Sequence edits in a minibinder against an SH3 domain-containing protein

The target was an SH3 domain-containing protein from Umezawaea, possibly a single domain of it.

Target sequence: MRIAKTAIAVGLATGVLLGGAAQAQAQDEVAAKSWFYRVTTWHDATVRSCPATACAVDQEFPLMAAGKTNTASCWLHGETVTDLGYTNDVWVKLERGDNVAKYVSAVYLVGDEYGNIPADSVCAP

Starting binder sequence: EEITEALMFKDDDEPYIYAVFKYGDKYYAFAFRGKDMRRFSEEDSREMYEELLKKNKEIEYEELTPEEEAAAEAAAEALAAQ

Structure prediction before any mutation:
């Protein structure tokens, strides 16, 4: 992991005049209304192409090892998983920025039944 | 108008560059890949910030790549626009 610090200046919204330069203005407003979340595994979780254990394992990121944290965008109902004394039918969509759909069962995620993703952050059909 | 320090990080196996900072009494975090920018909830931003400081006793300035510099600037502009 690479970590660096930098100084940033947060000013008044006069950046509309300067911030109109090239950087993601429309994306910025869409992004502000579409939250990302961080989810953490307490146990190894296989990363699947759809929200079921029969779905193909992801080629880029096949396993989210226990104690790993990854960005997620939403949750949905899928196959019920019962493992290690827990049962959950919630799956979480991981975001890896490659536009390839990736899901893990929330049964392996730290937190509540949604892996601490808010209940209203349901994946679009 | 106000200067704060952002923590820029990239996990070796993650495609996003993250910018995380405290501004006022709140925490902010953004994920970038090229022009794609997404932000985190304040609660997740606080957890990210605190974990970075907890695990890294001393974080130093490093020369930022052009992509990292653009990400830091975009994060600041997004915050100023809200």
């Amino acid at each position: 992991m690479r970590i660096a610090k930098t100084a940033i200046a947060v000013g008044l919204a006069t950046g509309v005049l300067l911030g109109g330069a090239a950087q993601a203005q429309a994306q910025d407003e869409v992004a502000a209304k579409s939250w990302f979340y961080r989810v953490t595994t307490w146990h190894d979780a296989t990363v699947r192409s759809c929200p079921a254990t029969a779905c193909a394992v992801d080629q880029e990121f096949p396993l989210m090892a226990a104690g790993k944290t990854n960005t997620a965008s939403c949750w949905l109902h899928g196959e019920t998983v019962t493992d290690l004394g827990y049962t959950n039918d919630v799956w979480v969509k991981l975001e890896r920025g490659d536009n390839v759909a990736k899901y893990v069962s929330a049964v392996y995620l730290v937190g509540d039944e949604y892996g601490n993703i808010p209940a209203d952050s349901v994946c679009a059909p | 108008e106000e200067i704060t320090e952002a923590l820029m990080f990239k996990d070796d196996d993650e495609p996003y560059i993250y910018a995380v900072f405290k501004y006022g009494d709140k925490y902010y975090a953004f994920a970038f890949r090229g022009k794609d920018m997404r932000r985190f909830s304040e609660e997740d931003s606080r957890e990210m910030y605190e974990e970075l400081l907890k695990k890294n006793k001393e974080i130093e300035y490093e020369e930022l790549t052009p992509e990292e510099e653009a990400a830091a600037e975009a994060a600041a502009e997004a915050l100023a626009a809200q």

All structures and binding outcomes reported here were computed predictions, and none came from an assay.

The first variant combined the binder edits A6V, K10Q, S41P and D44N. Predicted binding was greatly enhanced. The starting binder could not be placed reliably, whereas this one paired its first strand with the target through backbone hydrogen bonds from V6 to target T6 and from Q10 to target R2. V6 also packed against target I8, P41 lay against target W35 and Y37, and N44 hydrogen-bonded to the backbone of target R38. No edit could be credited alone. All four were kept in the template, the best design so far and the basis for further edits.

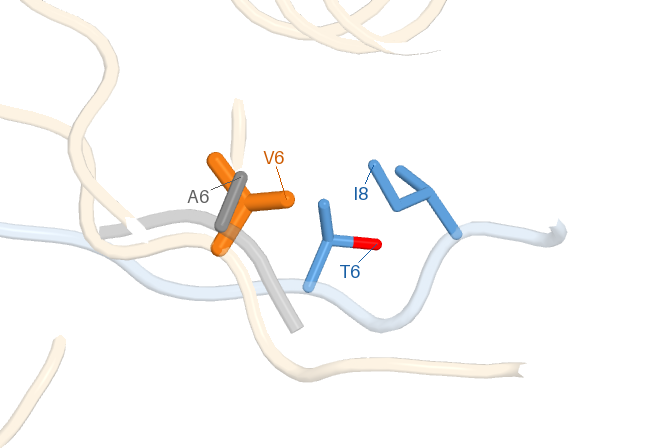
A6V is shown with target T6 and I8, with the old side chain in gray, the new one in orange and target residues in blue. Dashes in these pictures mark polar contacts in a single prediction; the text counts only contacts that most of the models share.

When E5N, K55Y, E62D and A80I were applied to the template, predicted binding went down. N5 and D62 lacked the salt bridges that the glutamates had made with target K5 and R2, and Y55 left target M1. Although I80 packed against target V10, the pose shifted and the strand pairing changed. The template was retained.

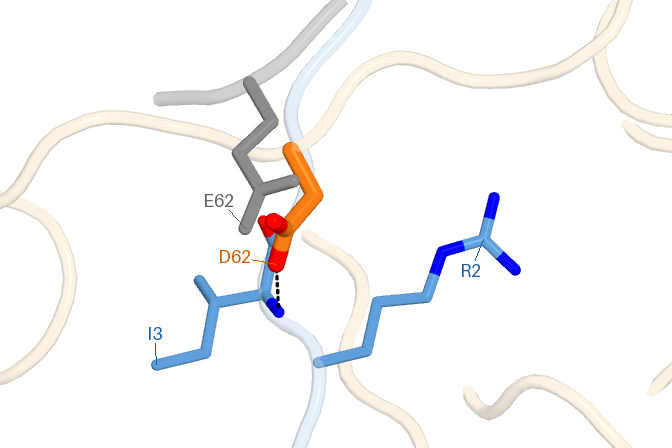
E62D is shown with target R2 and I3, with the old binder laid onto the new pose.

In the next variant, A31T, R39K, Y61Q and E77H sharply reduced predicted binding. Binder A31 had packed against target F36, and Y61 against target I3, A4 and K5, but their more polar replacements made only glancing contact. K39 preserved the arginine's contacts, and H77 reached target V10. Lost packing and weaker pairing along the first strand probably outweighed that gain.

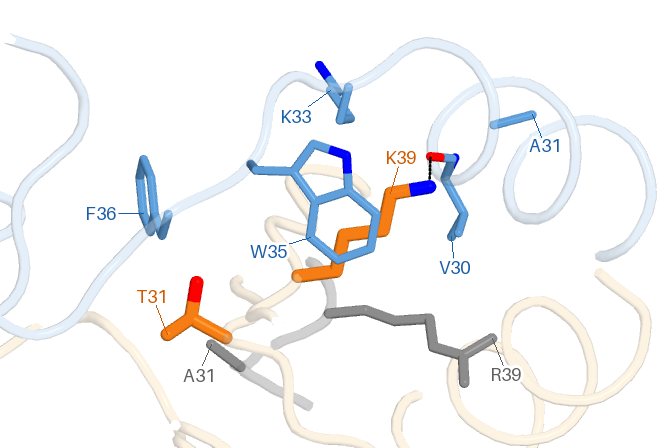
R39K and A31T are shown with target V30, A31, K33, W35 and F36.

With F9R, D12A, F40R and N56R, the binder ended up binding far worse in the prediction and had no dependable pose. F9 had covered target M1 and I3, F40 had lain against target F36, Y37, R38 and T71, and D12 had hydrogen-bonded to the backbone of target M1. Putting charges in place of two packed aromatic rings was a plausible cause.

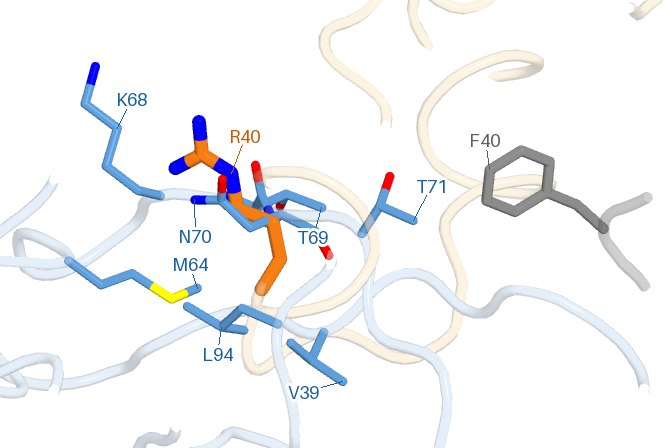
F40R is shown on the earlier design's pose, near target V39, N70, T71 and L94.

Q10K, Y16F, N56I and L64F were considered next. Relative to the template, predicted affinity was lowered. K10 kept its backbone bond to target R2 but brought a positive charge close to that arginine, and F64 lost the leucine's contacts with target K5 and T6. F16 packed much as the tyrosine had, while I56 gained contact with target I3. Repulsion and lost packing may both have contributed.

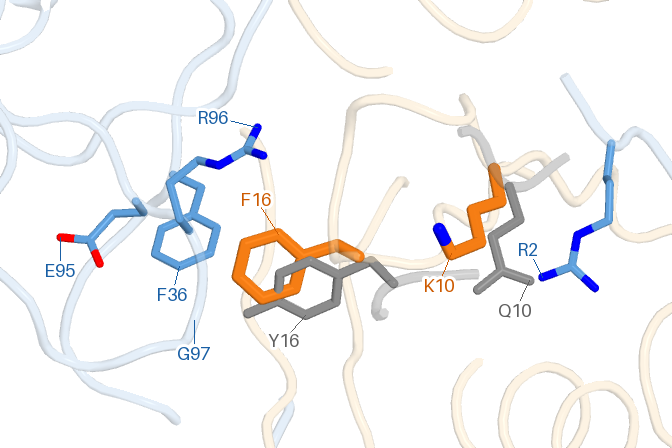
Y16F and Q10K are shown with target R2, F36, E95, R96 and G97.

For E5D with K55I, predicted binding deteriorated severely, and no reliable pose remained. Binder E5 had formed a salt bridge with target K5, and K55 had packed against target M1. Aspartate keeps the charge but is shorter and less suited to a strand, which may have mattered, although the two edits were not separated.

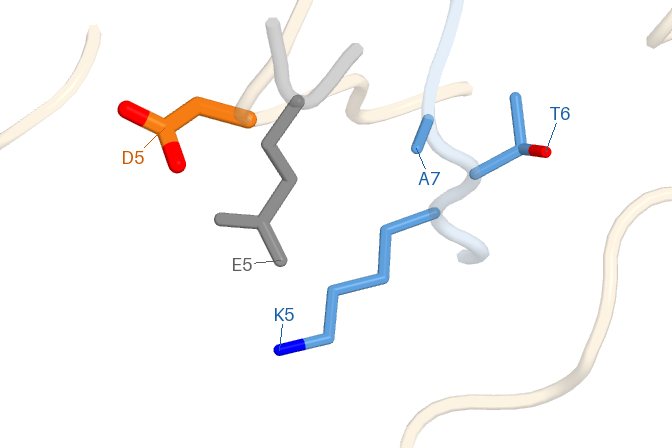
E5D is shown on the earlier design's pose, with target K5, T6 and A7.

R39Y was examined alone. It diminished predicted binding. Like the arginine, Y39 packed against target W35 and made a backbone hydrogen bond with target F36, so the local contacts did not explain the result. The losses lay elsewhere: binder E14 left target R96, binder R38 no longer packed against target K33, and N44 lost its bond to the backbone of target R38.

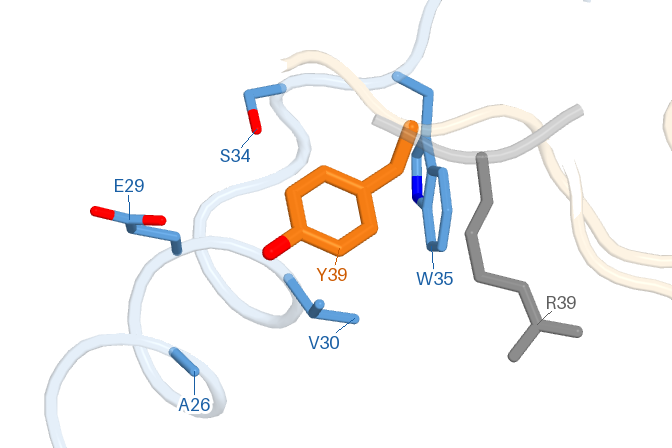
R39Y is shown with target A26, E29, V30, S34 and W35.

When F9E, P41F, E62Y and E77R were applied, predicted binding fell steeply, and the binder could not be placed with confidence. These edits put a charge where F9 had covered target M1 and I3, replaced the proline lying on target W35 and Y37, and removed the acidic partner of target R2 at position 62. Any of these could have been responsible, whereas E77 had made no steady contact.

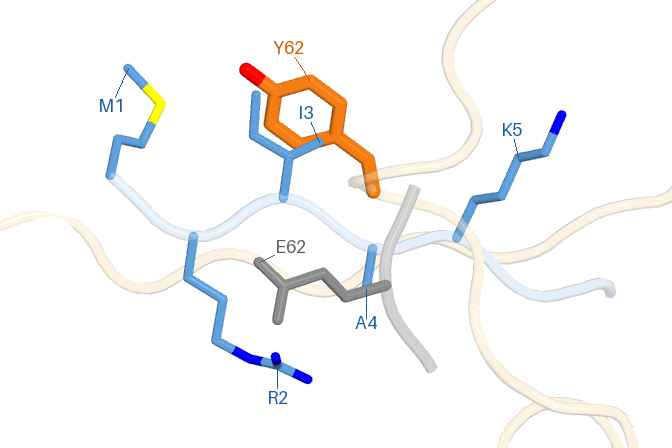
E62Y is shown on the earlier design's pose, with target M1 through K5.

In this binder, I3F did not appreciably alter predicted binding. The isoleucine had packed against target A9, and the phenylalanine reached both I8 and A9. The position appeared to tolerate a larger hydrophobic side chain without benefiting from it, and the edit was not kept.

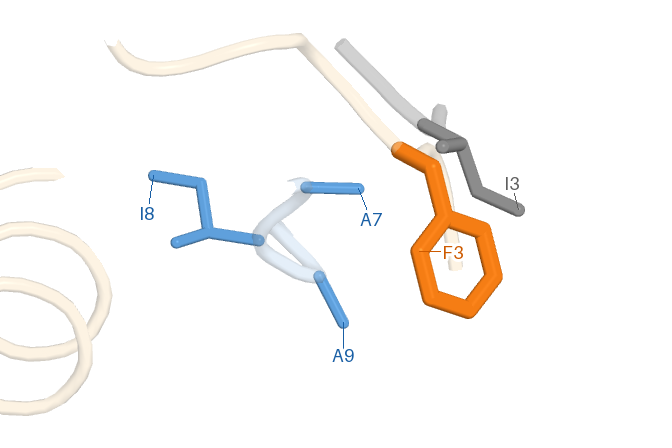
I3F is shown with target A7, I8 and A9.

With N56L, the binder ended up with better predicted binding. The asparagine in the first helix had made no steady target contact, whereas the leucine packed against target I3. Binder F21 also gained contact with target I8, though two packing contacts elsewhere were lost. Covering the nonpolar I3 probably accounted for the gain. Isoleucine had reached the same residue earlier, but other edits had obscured its effect. N56L entered the template.

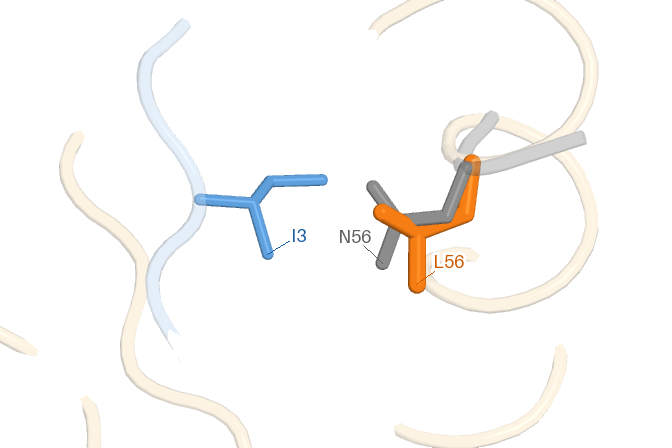
N56L is shown with target I3.

The next variant carried T4W, Y23F, R39L and F40A. Its predicted affinity was lower than the template's. A40 touched only target F36, giving up the phenylalanine's contacts with Y37, R38 and T71. L39 stopped packing against target W35, and F23 left target V10, which W4 now contacted. The reduced cover over the target's aromatic stretch was a likely contributor.

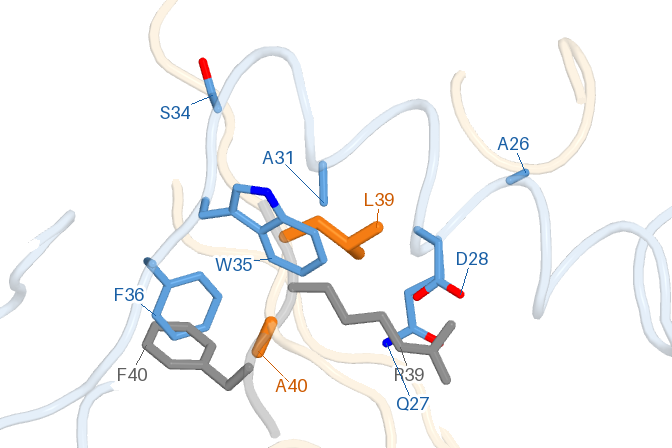
R39L and F40A are shown with target A31, S34, W35 and F36.

For E2R, E62Y, E77V and A78L, predicted binding deteriorated markedly. Y62 still packed against target R2 but lost both the salt bridge to it and the backbone bond to target I3. Binder R2 kept its backbone bond to target V10. New nonpolar contacts, from V77 to target L18 and from L78 to target A26 and V30, evidently did not compensate.

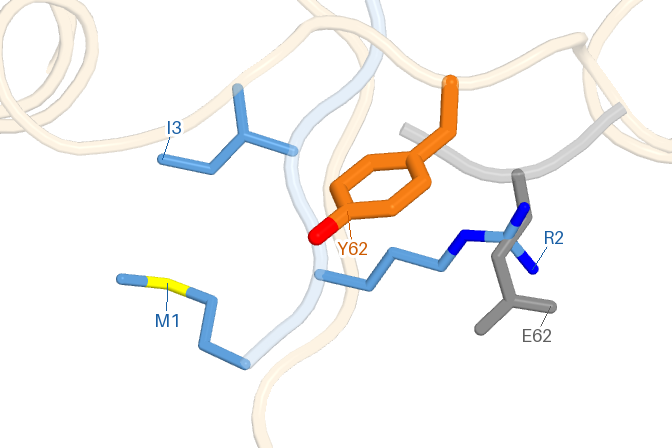
E62Y is shown with target M1, R2 and I3.

D11E and R38Y were examined together. They enhanced predicted binding. E11, like the aspartate, only grazed target M1. Y38 exchanged the arginine's hydrogen bond to target S34 for packing against it, and kept contact with target F36. Binder R39 gained a backbone bond to target S34, M37 reached target V30, and D13 formed a salt bridge with target R96. The contacts pointed toward the tyrosine, although neither edit was isolated. Both entered the template.

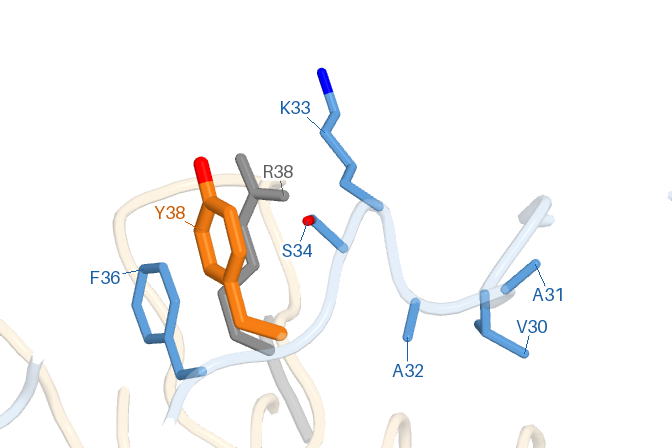
R38Y is shown with target V30, K33, S34 and F36.

When E1Y was applied, predicted binding dropped substantially. The glutamate had only brushed target G11, and the tyrosine packed against target A9. Some contacts were gained elsewhere, but the D13 salt bridge to target R96 and the M37 contact with target V30 disappeared. These changes did not readily explain so large a decline.

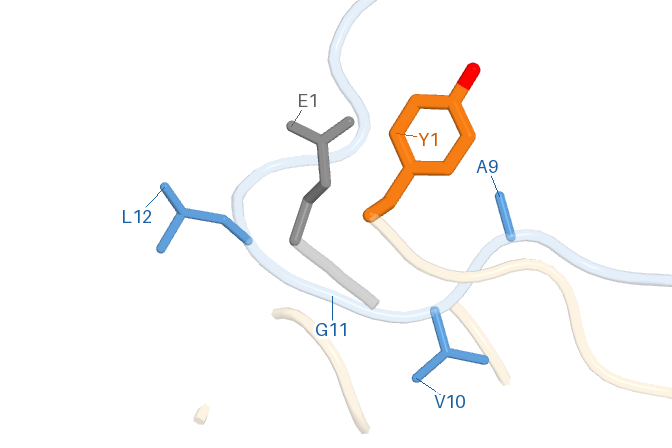
E1Y is shown with target A9, V10, G11 and L12.

In the following variant, E2L, D13R, Y18H and L52R greatly reduced predicted binding and left no trustworthy pose. D13 had paired with target R96, though it also sat near target E60, Y18 had hydrogen-bonded to target T71, and L52 had packed against target I3. The arginines may have been unsuitable beside the positive R96 and the nonpolar I3.

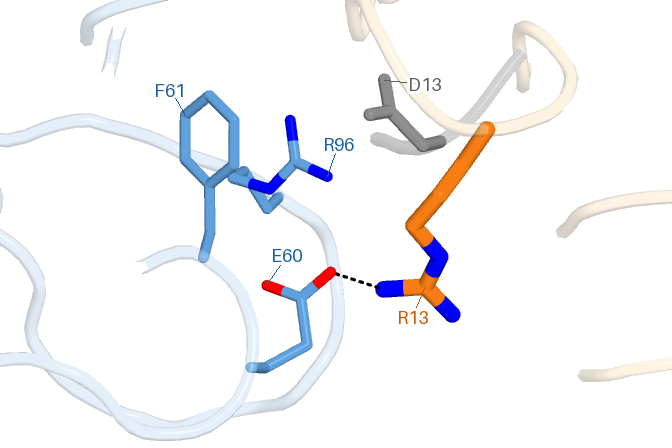
D13R is shown with target E60, F61 and R96.

With Y38M, the binder ended up binding worse in the prediction. Methionine packed against target S34 and F36 just as tyrosine had, so the contacts alone gave no explanation. A flat, rigid ring may have fitted this surface better than a flexible chain.

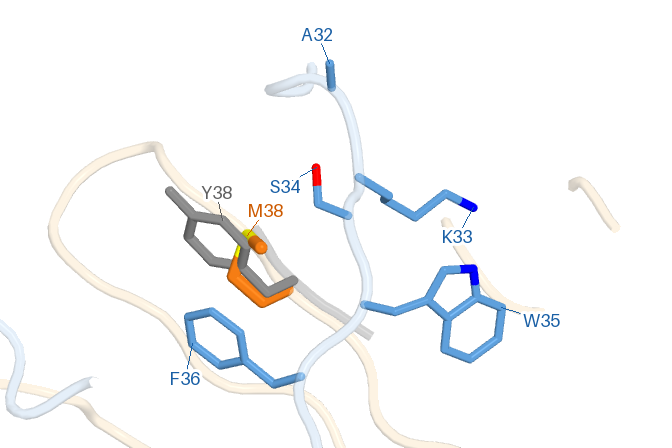
Y38M is shown with target A32 through F36.

E63P and E73I were considered next. Predicted affinity was drastically lowered, and no pose could be assigned with confidence. The backbone of E63 had hydrogen-bonded to target R2, while E73 had made no steady contact. Proline restricts the backbone and lacks an amide hydrogen, so it may have disturbed this loop, but its effect was not isolated.

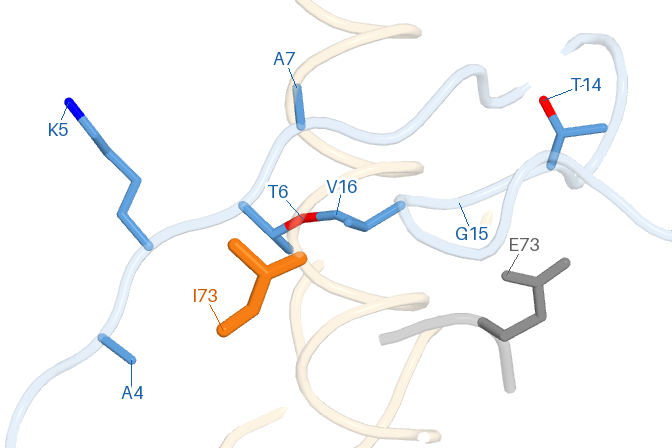
E73I is shown on the earlier design's pose, with target K5, T6, A7 and V16.

For E1R, Q10L, Y61F and A72Q, predicted binding deteriorated greatly. L10 lost the backbone bond to target R2. F61, lacking the hydroxyl, no longer hydrogen-bonded to target K5 and also left target I3 and A4. Binder R1 and Q72 made no steady contact. Binder E62 and E63 lost backbone bonds too, suggesting that the hold on the target's N-terminus had loosened.

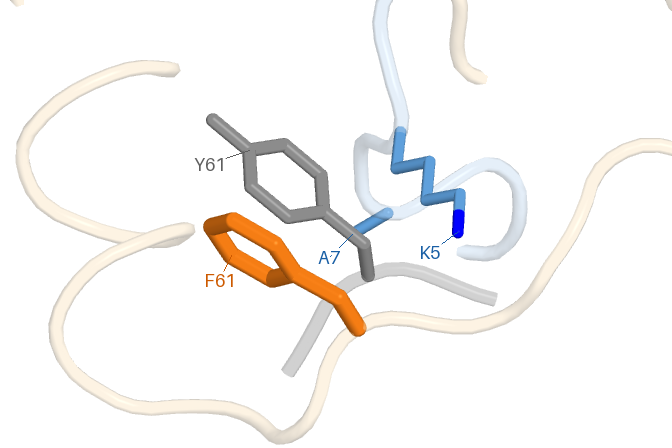
Y61F is shown with target K5 and A7, with the old binder laid onto the new pose.

A78I and A80Y were examined together. They strongly diminished predicted binding. I78, like the alanine, only grazed target V30, and Y80 gained packing against target G11, L12 and V16. Binder R33 stopped packing against target G97, but the contacts did not account for the size of the decline.

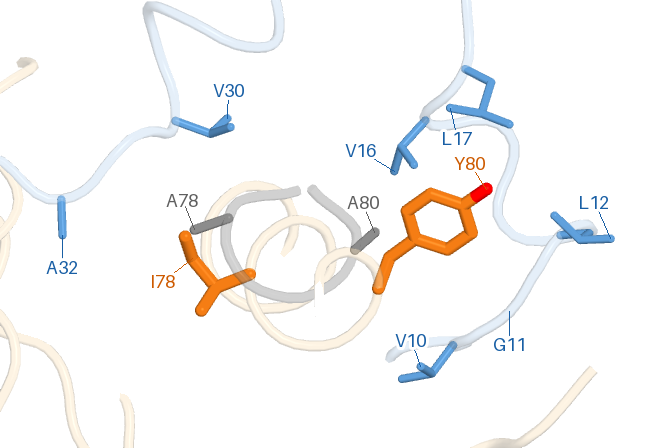
A80Y and A78I are shown with target G11, L12, V16 and V30.

The best design overall carried A6V, K10Q, D11E, R38Y, S41P, D44N and N56L. It had a confidently modelled interface and was predicted to bind far better than the starting binder.

Final binder sequence: EEITEVLMFQEDDEPYIYAVFKYGDKYYAFAFRGKDMYRFPEENSREMYEELLKKLKEIEYEELTPEEEAAAEAAAEALAAQ

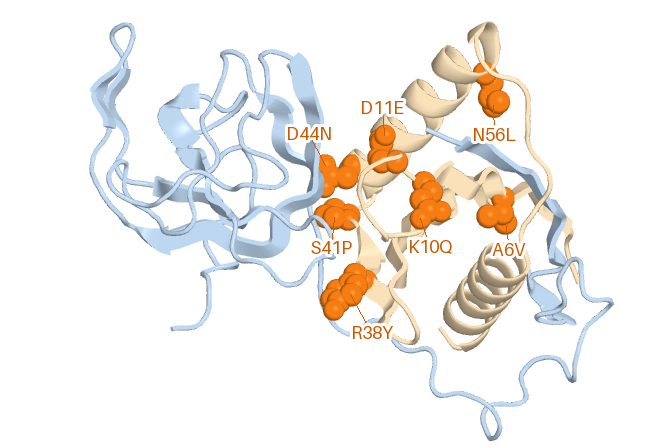
The whole final complex is shown with the target in pale blue, the binder in pale orange and side chains that differ from the start as orange spheres.

The predictions favored a binder that paired backbones with two target segments: R2 to V10 through its first strand, and K33 to F36 through its fourth. Around the first segment, the favored design had nonpolar V6 on target I8, F9 on target M1, and L52 and L56 on target I3. Target K5 and R2 were met by the glutamates E5 and E62, with Y61 also bonding to K5 and a neutral Q10 beside R2. Around the second, it had aromatic Y16, Y38 and F40 and a small A31 on target F36, R39 and P41 on target W35, N44 at target R38, and acidic D13 by target R96.

The predictions disfavored tyrosine at binder positions 1 and 39 and methionine in place of Y38. Less certainly, because these came with other edits, they disfavored charges at packed hydrophobic positions, positive residues beside target R2 or R96, shortening or removing the salt-bridging glutamates, and proline at position 63. Extra hydrophobic bulk in the binder's C-terminal helix added contacts but never accompanied better predicted binding.